Scientist: The target is a YbjN domain-containing protein from Sphingomonas: MIGTMMALVLGMQAAGAADLRQPGNVVSALQAAGYKAQLKLNKAGEPFIESATNGDSFTVDFYECDGLKDCKSMQFSSWYEKEPIFTPAVANEWNAKRRFLKVAVDSDGDMRQFLDATVVGGMSQAQFAEVVQWYSDMDAMFAAYLKEKREAAKGKVAGK

The starting minibinder is: FVENMTNEEKIEYAVELFKGLYKEQGKEALQTVYEEVQDWGLDPAEQQELLDKFEEEYQILKKQ

Predicted complex (target, then binder):
């Protein structure tokens, strides 16, 4: 009985110990961490992953690759369509106070949120799951932060 | 017809589709073929094998 339980644990760990430089292995790592994940190729033929957390879509993009594989880093990201409250000051206030997730207003006025991670030196399944959890927690916190900024803007218009 | 293939046969077939579309679409054929493959039931490791083979074939084709 104990040996059977140990064999099951080792089997799961072996299946999840894949090299996270490979986009297909990152798909499996996201699924193992409890997130949906769909591998896609963009028009340039580059892999990316579509996923979601907190009801929000996000992507994982790969960088420093040898073509379609052997990627040294990845970026979790999503964005909000432009709103009047999306100013450099609002983004900078967040960035000065919060770890992990950084934000910026782009040239179209959209609010971008992103988190970069390296896999150079090796990344375990547990490390990957922790990084995704950082992104997920901060996604929820940033959504709440923007809600507060929207409400503050409404109060100013209404005279309070 | 695809449902009767092994997953290795599906990967080989996808590579042949890419080869056949490359002259017309160039590297964009990768996206075109992969959009078809998404529903073929490959697991993530098999998806990675496909990416590896796409890269190998692209290196050959671009030297044409």
């Amino acid at each position: 009985m104990i040996g059977t339980m140990m064999a099951l644990v080792l089997g799961m760990q072996a299946a999840g110990a894949a090299d996270l430089r490979q986009p297909g292995n990152v798909v499996s790592a996201l699924q193992a961490a409890g997130y949906k994940a769909q591998l896609k190729l963009n028009k340039a033929g580059e892999p990316f992953i579509e996923s979601a957390t907190n009801g929000d879509s996000f992507t994982v993009d790969f960088y420093e690759c040898d073509g379609l594989k052997d990627c040294k880093s990845m970026q979790f990201s999503s964005w909000y369509e432009k709103e009047p409250i999306f100013t450099p000051a609002v983004a900078n206030e967040w960035n000065a106070k919060r770890r992990f997730l950084k934000v910026a207003v782009d040239s179209d006025g959209d609010m971008r949120q992103f988190l970069d991670a390296t896999v150079v030196g090796g990344m375990s399944q547990a490390q990957f799951a922790e990084v995704v959890q950082w992104y997920s927690d901060m996604d929820a916190m940033f959504a709440a932060y923007l809600k507060e900024k929207r409400e503050a803007a409404k109060g100013k218009v209404a005279g309070k | 017809f695809v449902e009767n293939m092994t997953n290795e046969e599906k990967i080989e077939y996808a590579v042949e589709l890419f080869k056949g579309l490359y002259k017309e679409q160039g590297k964009e054929a990768l996206q075109t073929v992969y959009e078809e493959v998404q529903d073929w039931g490959l697991d993530p490791a098999e998806q990675q094998e496909l990416l590896d083979k796409f890269e190998e074939e692209y290196q050959i084709l671009k030297k044409q």

Colleague: All structures and binding outcomes here are computed predictions, not measurements.

Scientist: What does F54L do? The binder's Phe54, in helix 3, rests against the target's Leu41.

Colleague: Predicted binding is weaker, so the starting design remains the template. Leu54 only grazes the target's Leu68, and the Leu41 contact is gone. The shorter side chain probably cannot fill the ring's space.

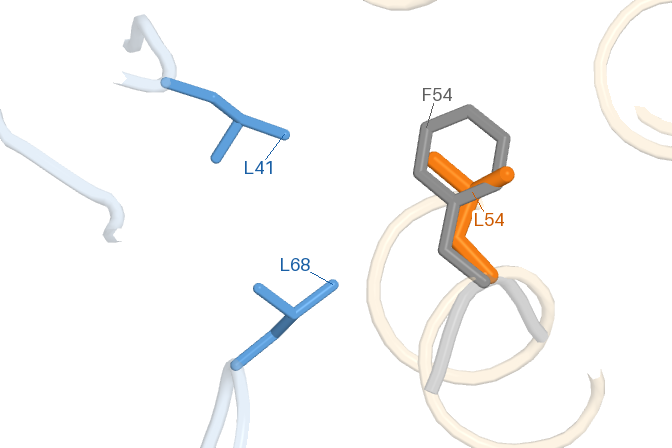
F54L near the target's Leu41 and Leu68, with the old side chain gray, the new one orange and target residues blue. Throughout, dashed lines are the polar contacts of just the one model drawn; the description keeps to bonds found in a majority of the models.

Scientist: And G20E/E55D? Gly20, in helix 1, has no lasting target contact. Glu55, in helix 3, lies against the target's Gly67 and hydrogen-bonds to its Leu68 backbone.

Colleague: This variant outperforms in silico and becomes the template. Asp55 keeps the hydrogen bond and packs against Leu68, while the binder's Tyr34 gains a hydrogen bond to the target's Leu39 backbone. Glu20 stays off the target. A shorter acid may fit this loop better, or replacing glycine may steady helix 1; the two cannot be separated.

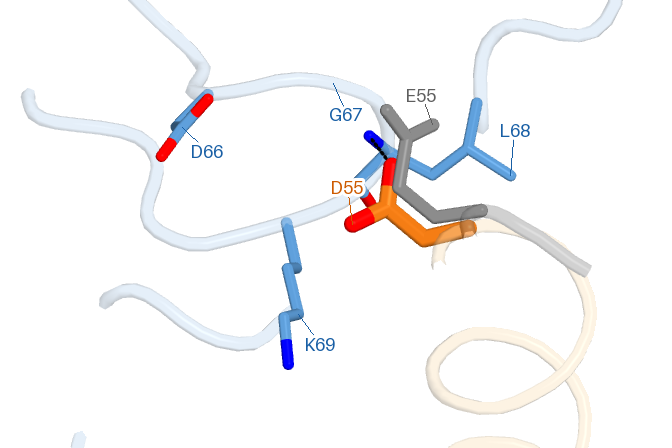
E55D beside the target's Asp66, Gly67, Leu68 and Lys69.

Scientist: What about Y34F in helix 2? Besides that hydrogen bond, Tyr34 lies across the target's Leu39, Lys40 and Leu41.

Colleague: It is expected to enhance affinity, and is carried forward. Phe34 keeps the packing without the hydrogen bond. The binder's Gln38 now bonds to the target's Gln38 and Leu39 backbone, and the binder's Lys27 to the target's Ala44 backbone, though Phe54 loses touch with Leu41. The ring seems to be what matters on this strand, and removing the hydroxyl may leave room for the glutamine.

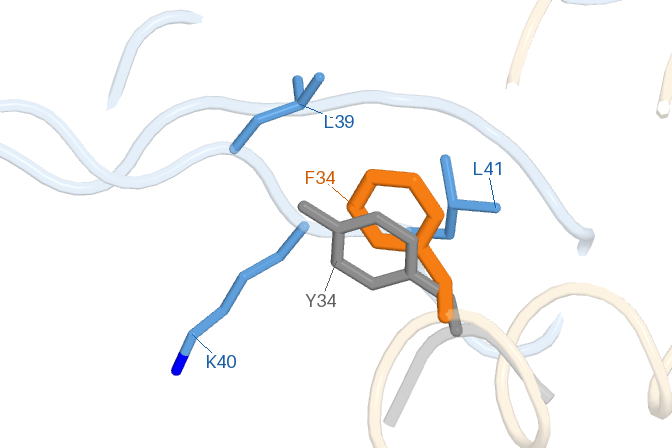
Y34F against the target's Leu39, Lys40 and Leu41.

Scientist: How does D52N/Q59N fare? In helix 3, Asp52 forms a salt bridge with the target's Lys69, and Gln59 brushes its Gly67.

Colleague: The calculation favors it, making it the new template. Asn52 only skims Lys69, and Asn59 has no steady contact. The binder's Gln48 gains a hydrogen bond to the target's Leu68 backbone, and Leu51 packs against that leucine, while some other contacts lapse. Helix 3 may settle better without the salt bridge, but neither edit can be credited alone.

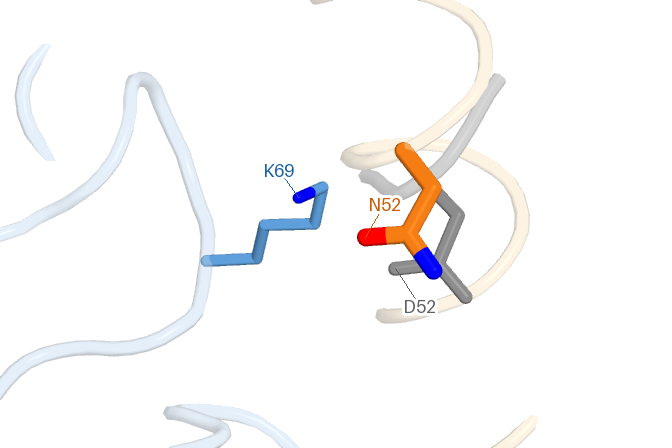
D52N beside the target's Lys69.

Scientist: Take Q31M/P44D. Gln31, in helix 2, hydrogen-bonds to the target's Leu41 backbone and lies along Leu41, Asn42 and Lys43. Pro44, in helix 3, meets the target's helix at Gly24 and Val27.

Colleague: That pair is predicted to diminish binding and is dropped. Met31 retains the packing, but its side chain cannot make the backbone bond. Asp44 touches Val27 and bonds to the target's Ser28, while Gln48 loses its bond to Leu68. The missing backbone bonds or a charge beside valine could be responsible.

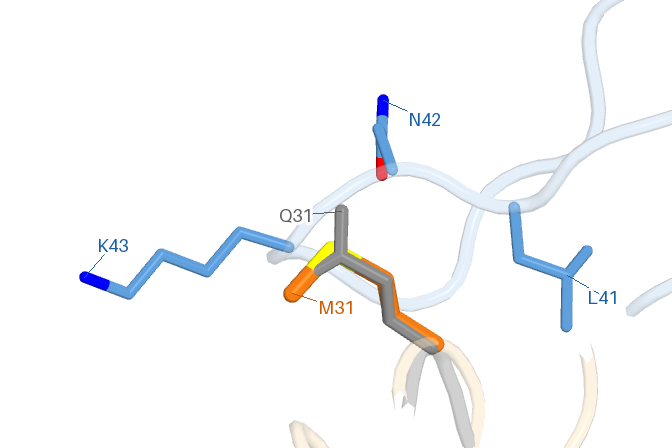
Q31M alongside the target's Leu41, Asn42 and Lys43.

Scientist: What happens with F1G/E24S? Neither Phe1, at the binder's tip, nor Glu24, in helix 1, holds a target contact.

Colleague: Predicted binding is about the same, and the template stays. Both replacements also stay off the target, which probably explains it, and the contacts that shift elsewhere have little net effect.

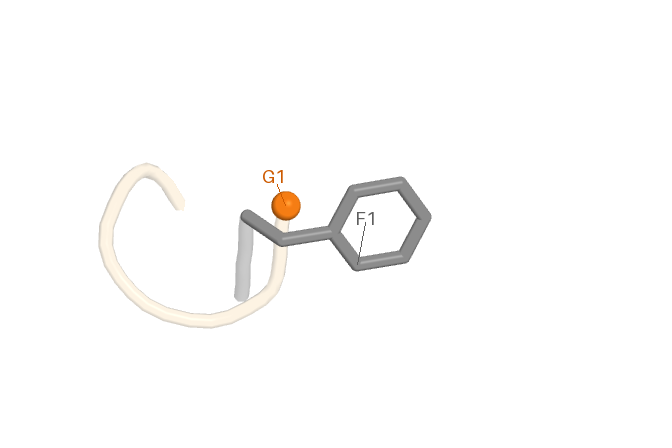
F1G, with no target residue close enough to be drawn.

Scientist: And the charge reversal E35K? Glu35 is in helix 2, without a steady partner on the target.

Colleague: Expected affinity is essentially unchanged, so it is not kept. Lys35 finds no partner either, though Asp55 regains its bond to the Leu68 backbone. Charge here seems to matter little.

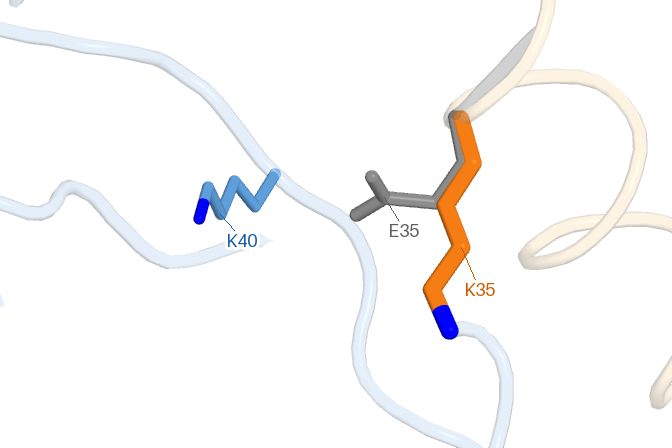
E35K near the target's Lys40.

Scientist: What of L51Q/F54L? Leu51, in helix 3, packs against the target's Leu41 and Leu68, and Phe54 touches Leu41 in this template.

Colleague: It underperforms badly in silico and is discarded. The prediction cannot place the binder reliably, so new contacts are unknown. F54L was already unfavorable alone, and a polar amide between the target's leucines plausibly compounds the loss.

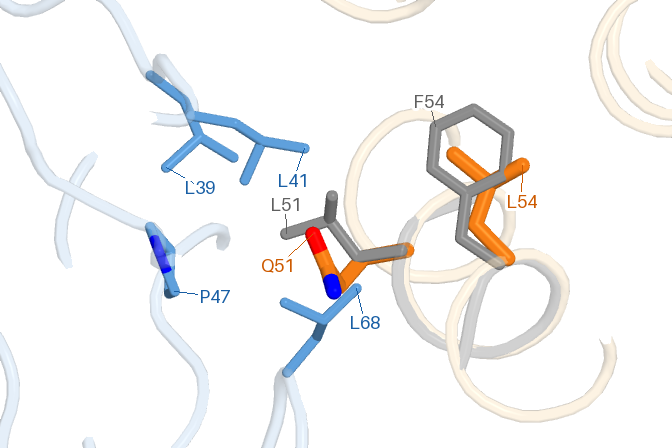
L51Q/F54L laid onto the earlier design's pose, with the target's Leu39, Leu41, Pro47 and Leu68.

Scientist: How about L30D? Leu30, in helix 2, sits against the target's Gly45.

Colleague: Predicted binding is far weaker, and the template stands. Asp30 touches the target's Leu41 instead, and the binder's Lys27 loses its packing and hydrogen bond at Ala44. A short, charged side chain likely fails to cover the glycine and is costly to bury beside a leucine.

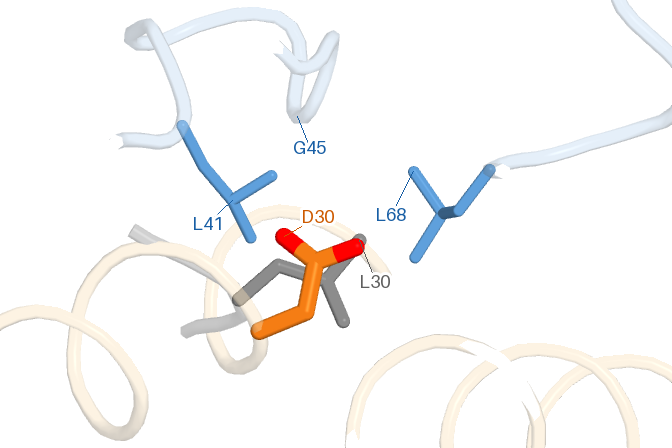
L30D among the target's Leu41, Gly45 and Leu68.

Scientist: Consider F34H/D55S. Phe34 covers the target's Leu39, Lys40 and Leu41. Asp55 lies against its Gly67 and Leu68, near the like charge of its Asp66.

Colleague: The calculation strongly disfavors this variant, so it is set aside. His34 no longer reaches Leu39, Ser55 touches only Leu68, and Gln31 stops packing on Leu41. Removing the charge repulsion does not rescue it. Both replacements are smaller, and lost coverage at either site may be the cause.

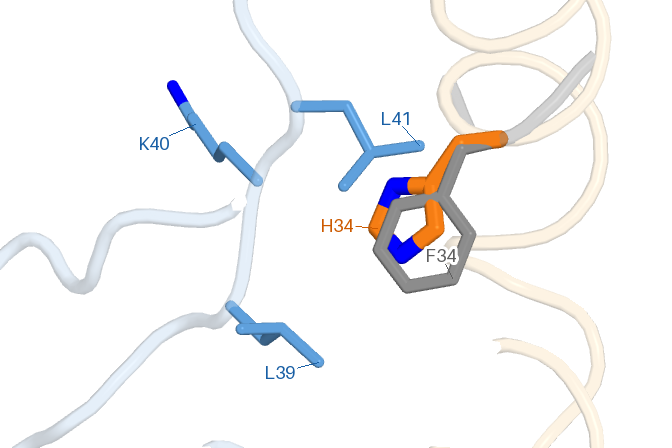
F34H against the target's Leu39, Lys40 and Leu41.

Scientist: And F34E/L51A? Both original residues pack against the target's Leu41, with Phe34 also on Leu39 and Lys40, and Leu51 on Leu68.

Colleague: It is expected to reduce affinity sharply and is not kept. No dependable binding arrangement emerges. Trading a ring for a charge while trimming leucine to alanine probably strips away much of the hydrophobic interface, though each edit's share is unknown.

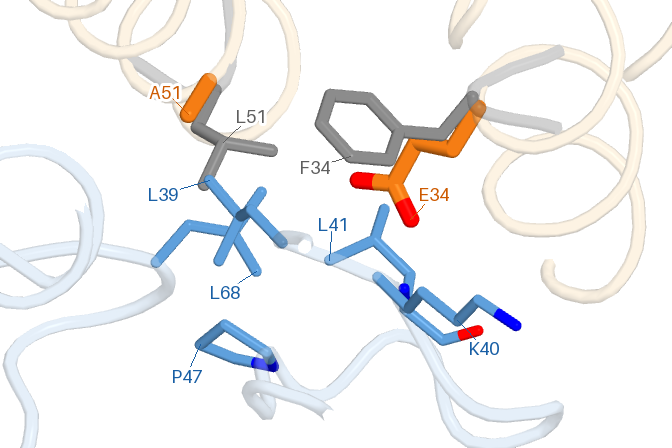
F34E/L51A laid onto the earlier design's pose, with the target's Leu39, Lys40, Leu41, Pro47 and Leu68.

Scientist: What does E28L/F34Q give? Glu28, in helix 2, just reaches the target's Lys43, and Phe34 spans the strand from Leu39 to Leu41.

Colleague: It underperforms in silico, leaving the template as it is. Leu28 packs against Lys43. Gln34 touches Lys40 and Leu41 and bonds to the Leu39 backbone, but the binder's Gln38 loses its own bond there, as does Gln48 at Leu68. As with tyrosine, a hydrogen bond from position 34 may simply compete with that glutamine, although E28L could also contribute.

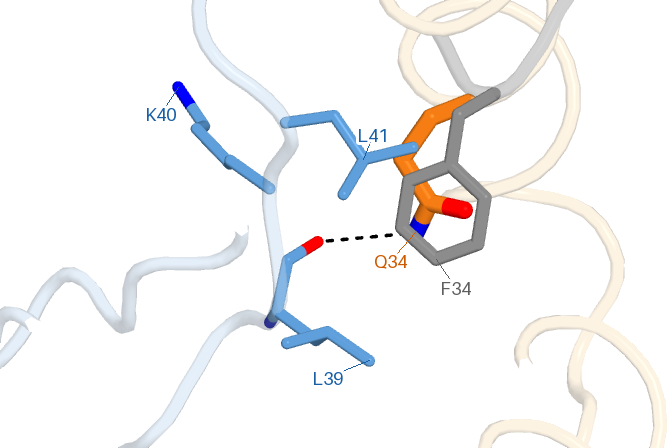
F34Q against the target's Leu39, Lys40 and Leu41.

Scientist: How does L30A/D55I do? Leu30 covers the target's Gly45, and Asp55 meets its Gly67 and Leu68, close to Asp66.

Colleague: Predicted binding is much weaker, so both edits are dropped. Ala30 leaves Gly45 and merely brushes Leu41, while Ile55 keeps the loop contacts. Alanine is probably too short, but isoleucine may also suit this polar loop poorly.

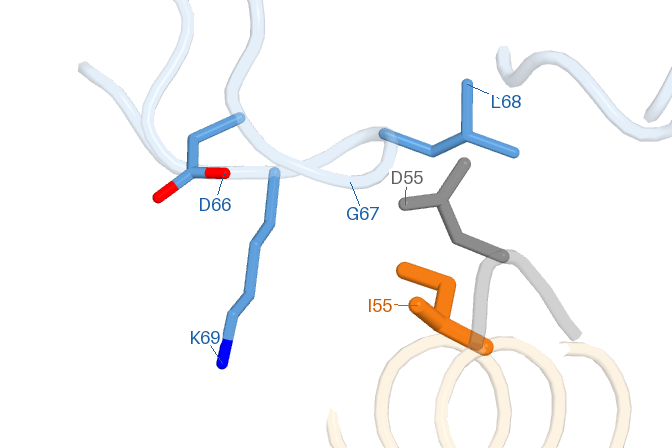
D55I beside the target's Asp66, Gly67, Leu68 and Lys69.

Scientist: And P44L/D55Y? Pro44 rests on the target's Gly24 and Val27, and Asp55 on its Gly67 and Leu68.

Colleague: This is predicted to diminish binding greatly, and the template stays. Leu44 touches Val27 and Ser28, and Tyr55 keeps the loop contacts. The binder's Gln38 loses its packing on the target's Gln38 and its bond to Leu39, and Gln48 comes off the target's Gln22. Added bulk at either end of helix 3 may shift the binder.

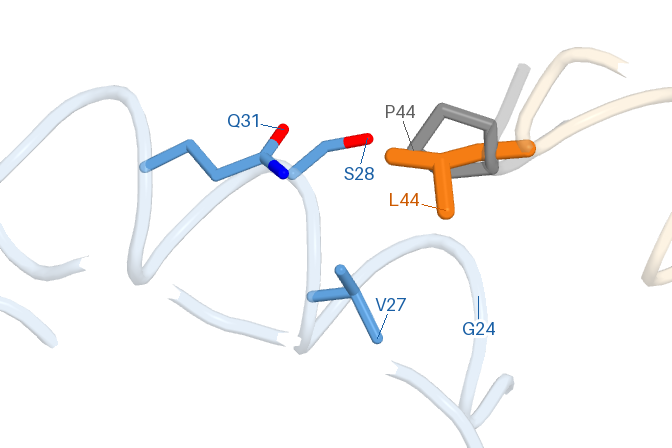
P44L near the target's Gly24, Val27, Ser28 and Gln31.

Scientist: What about L30I, which swaps the leucine on the target's Gly45 for its isomer?

Colleague: It is heavily disfavored by the calculation and not carried forward. Ile30 leaves Gly45 and only grazes Leu41 and Leu68. Gln31 gains a bond to the target's Asn42 backbone, but Lys27 lets go of Ala44. Hydrophobicity is apparently not enough: branching next to the backbone probably gives the wrong shape.

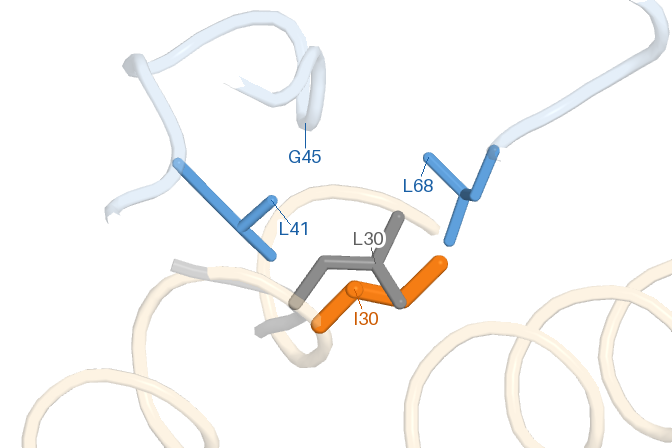
L30I among the target's Leu41, Gly45 and Leu68.

Scientist: And E24S/L30M? Glu24 has no stable target contact, and Leu30 lies on the target's Gly45.

Colleague: The calculation rates it about level with the template, which is retained. Ser24 stays off the target. Met30 lightly touches Leu41, Gly45 and Leu68, while the binder's Glu28 packs against Lys43 and Leu51 against Leu39. Flexible methionine may mimic leucine's reach in a way that aspartate, alanine and isoleucine cannot.

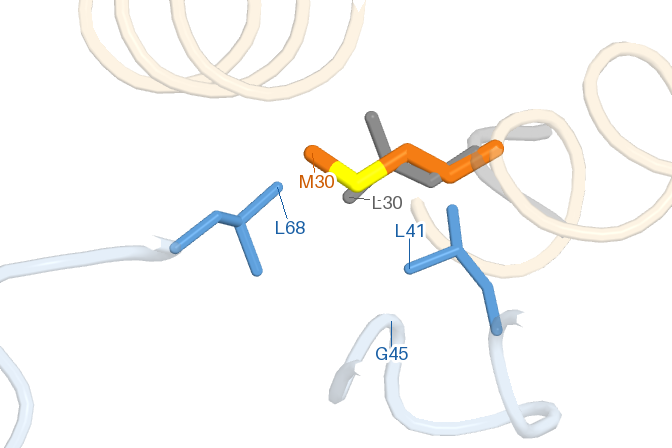
L30M among the target's Leu41, Gly45 and Leu68.

Scientist: Which design is best overall?

Colleague: The one carrying G20E/Y34F/D52N/E55D/Q59N. Its predicted binding is far stronger than the starting design's, and its interface is modelled with confidence: FVENMTNEEKIEYAVELFKELYKEQGKEALQTVFEEVQDWGLDPAEQQELLNKFDEEYNILKKQ

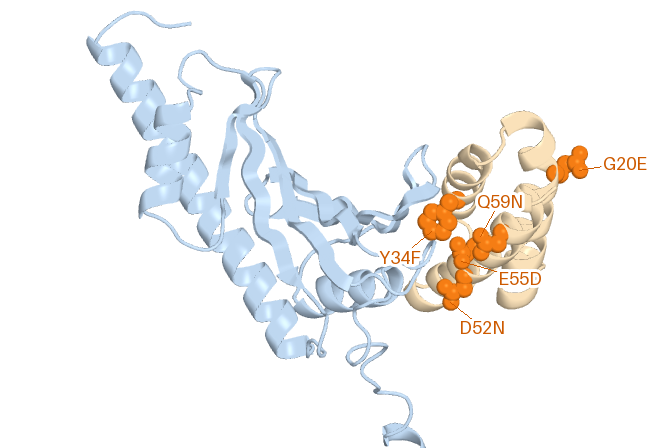
The whole final complex, with the target pale blue, the binder pale orange and side chains that differ from the start as orange spheres.

Scientist: So what does this target want from a binder?

Colleague: The predictions favor hydrophobic cover for its Leu39, Leu41 and Leu68, supplied by the binder's Phe34, Leu51 and Phe54. Binder position 30 needs to reach the target's Gly45, with leucine suitable and methionine tolerated. Around that core, the binder's Lys27, Gln31, Gln38 and Gln48 hydrogen-bond to the target's backbone. The favored design also has compact Pro44 and Asp55, and does without a salt bridge to the target's Lys69. Binder positions 1, 24 and 35 appear permissive.

The predictions argue against aspartate or isoleucine at binder position 30 and against shrinking Phe54. They also disfavor small or polar replacements for Phe34 and Leu51, alanine at 30, losing the Gln31 amide, and replacing Pro44 or Asp55, though that evidence comes only from paired edits.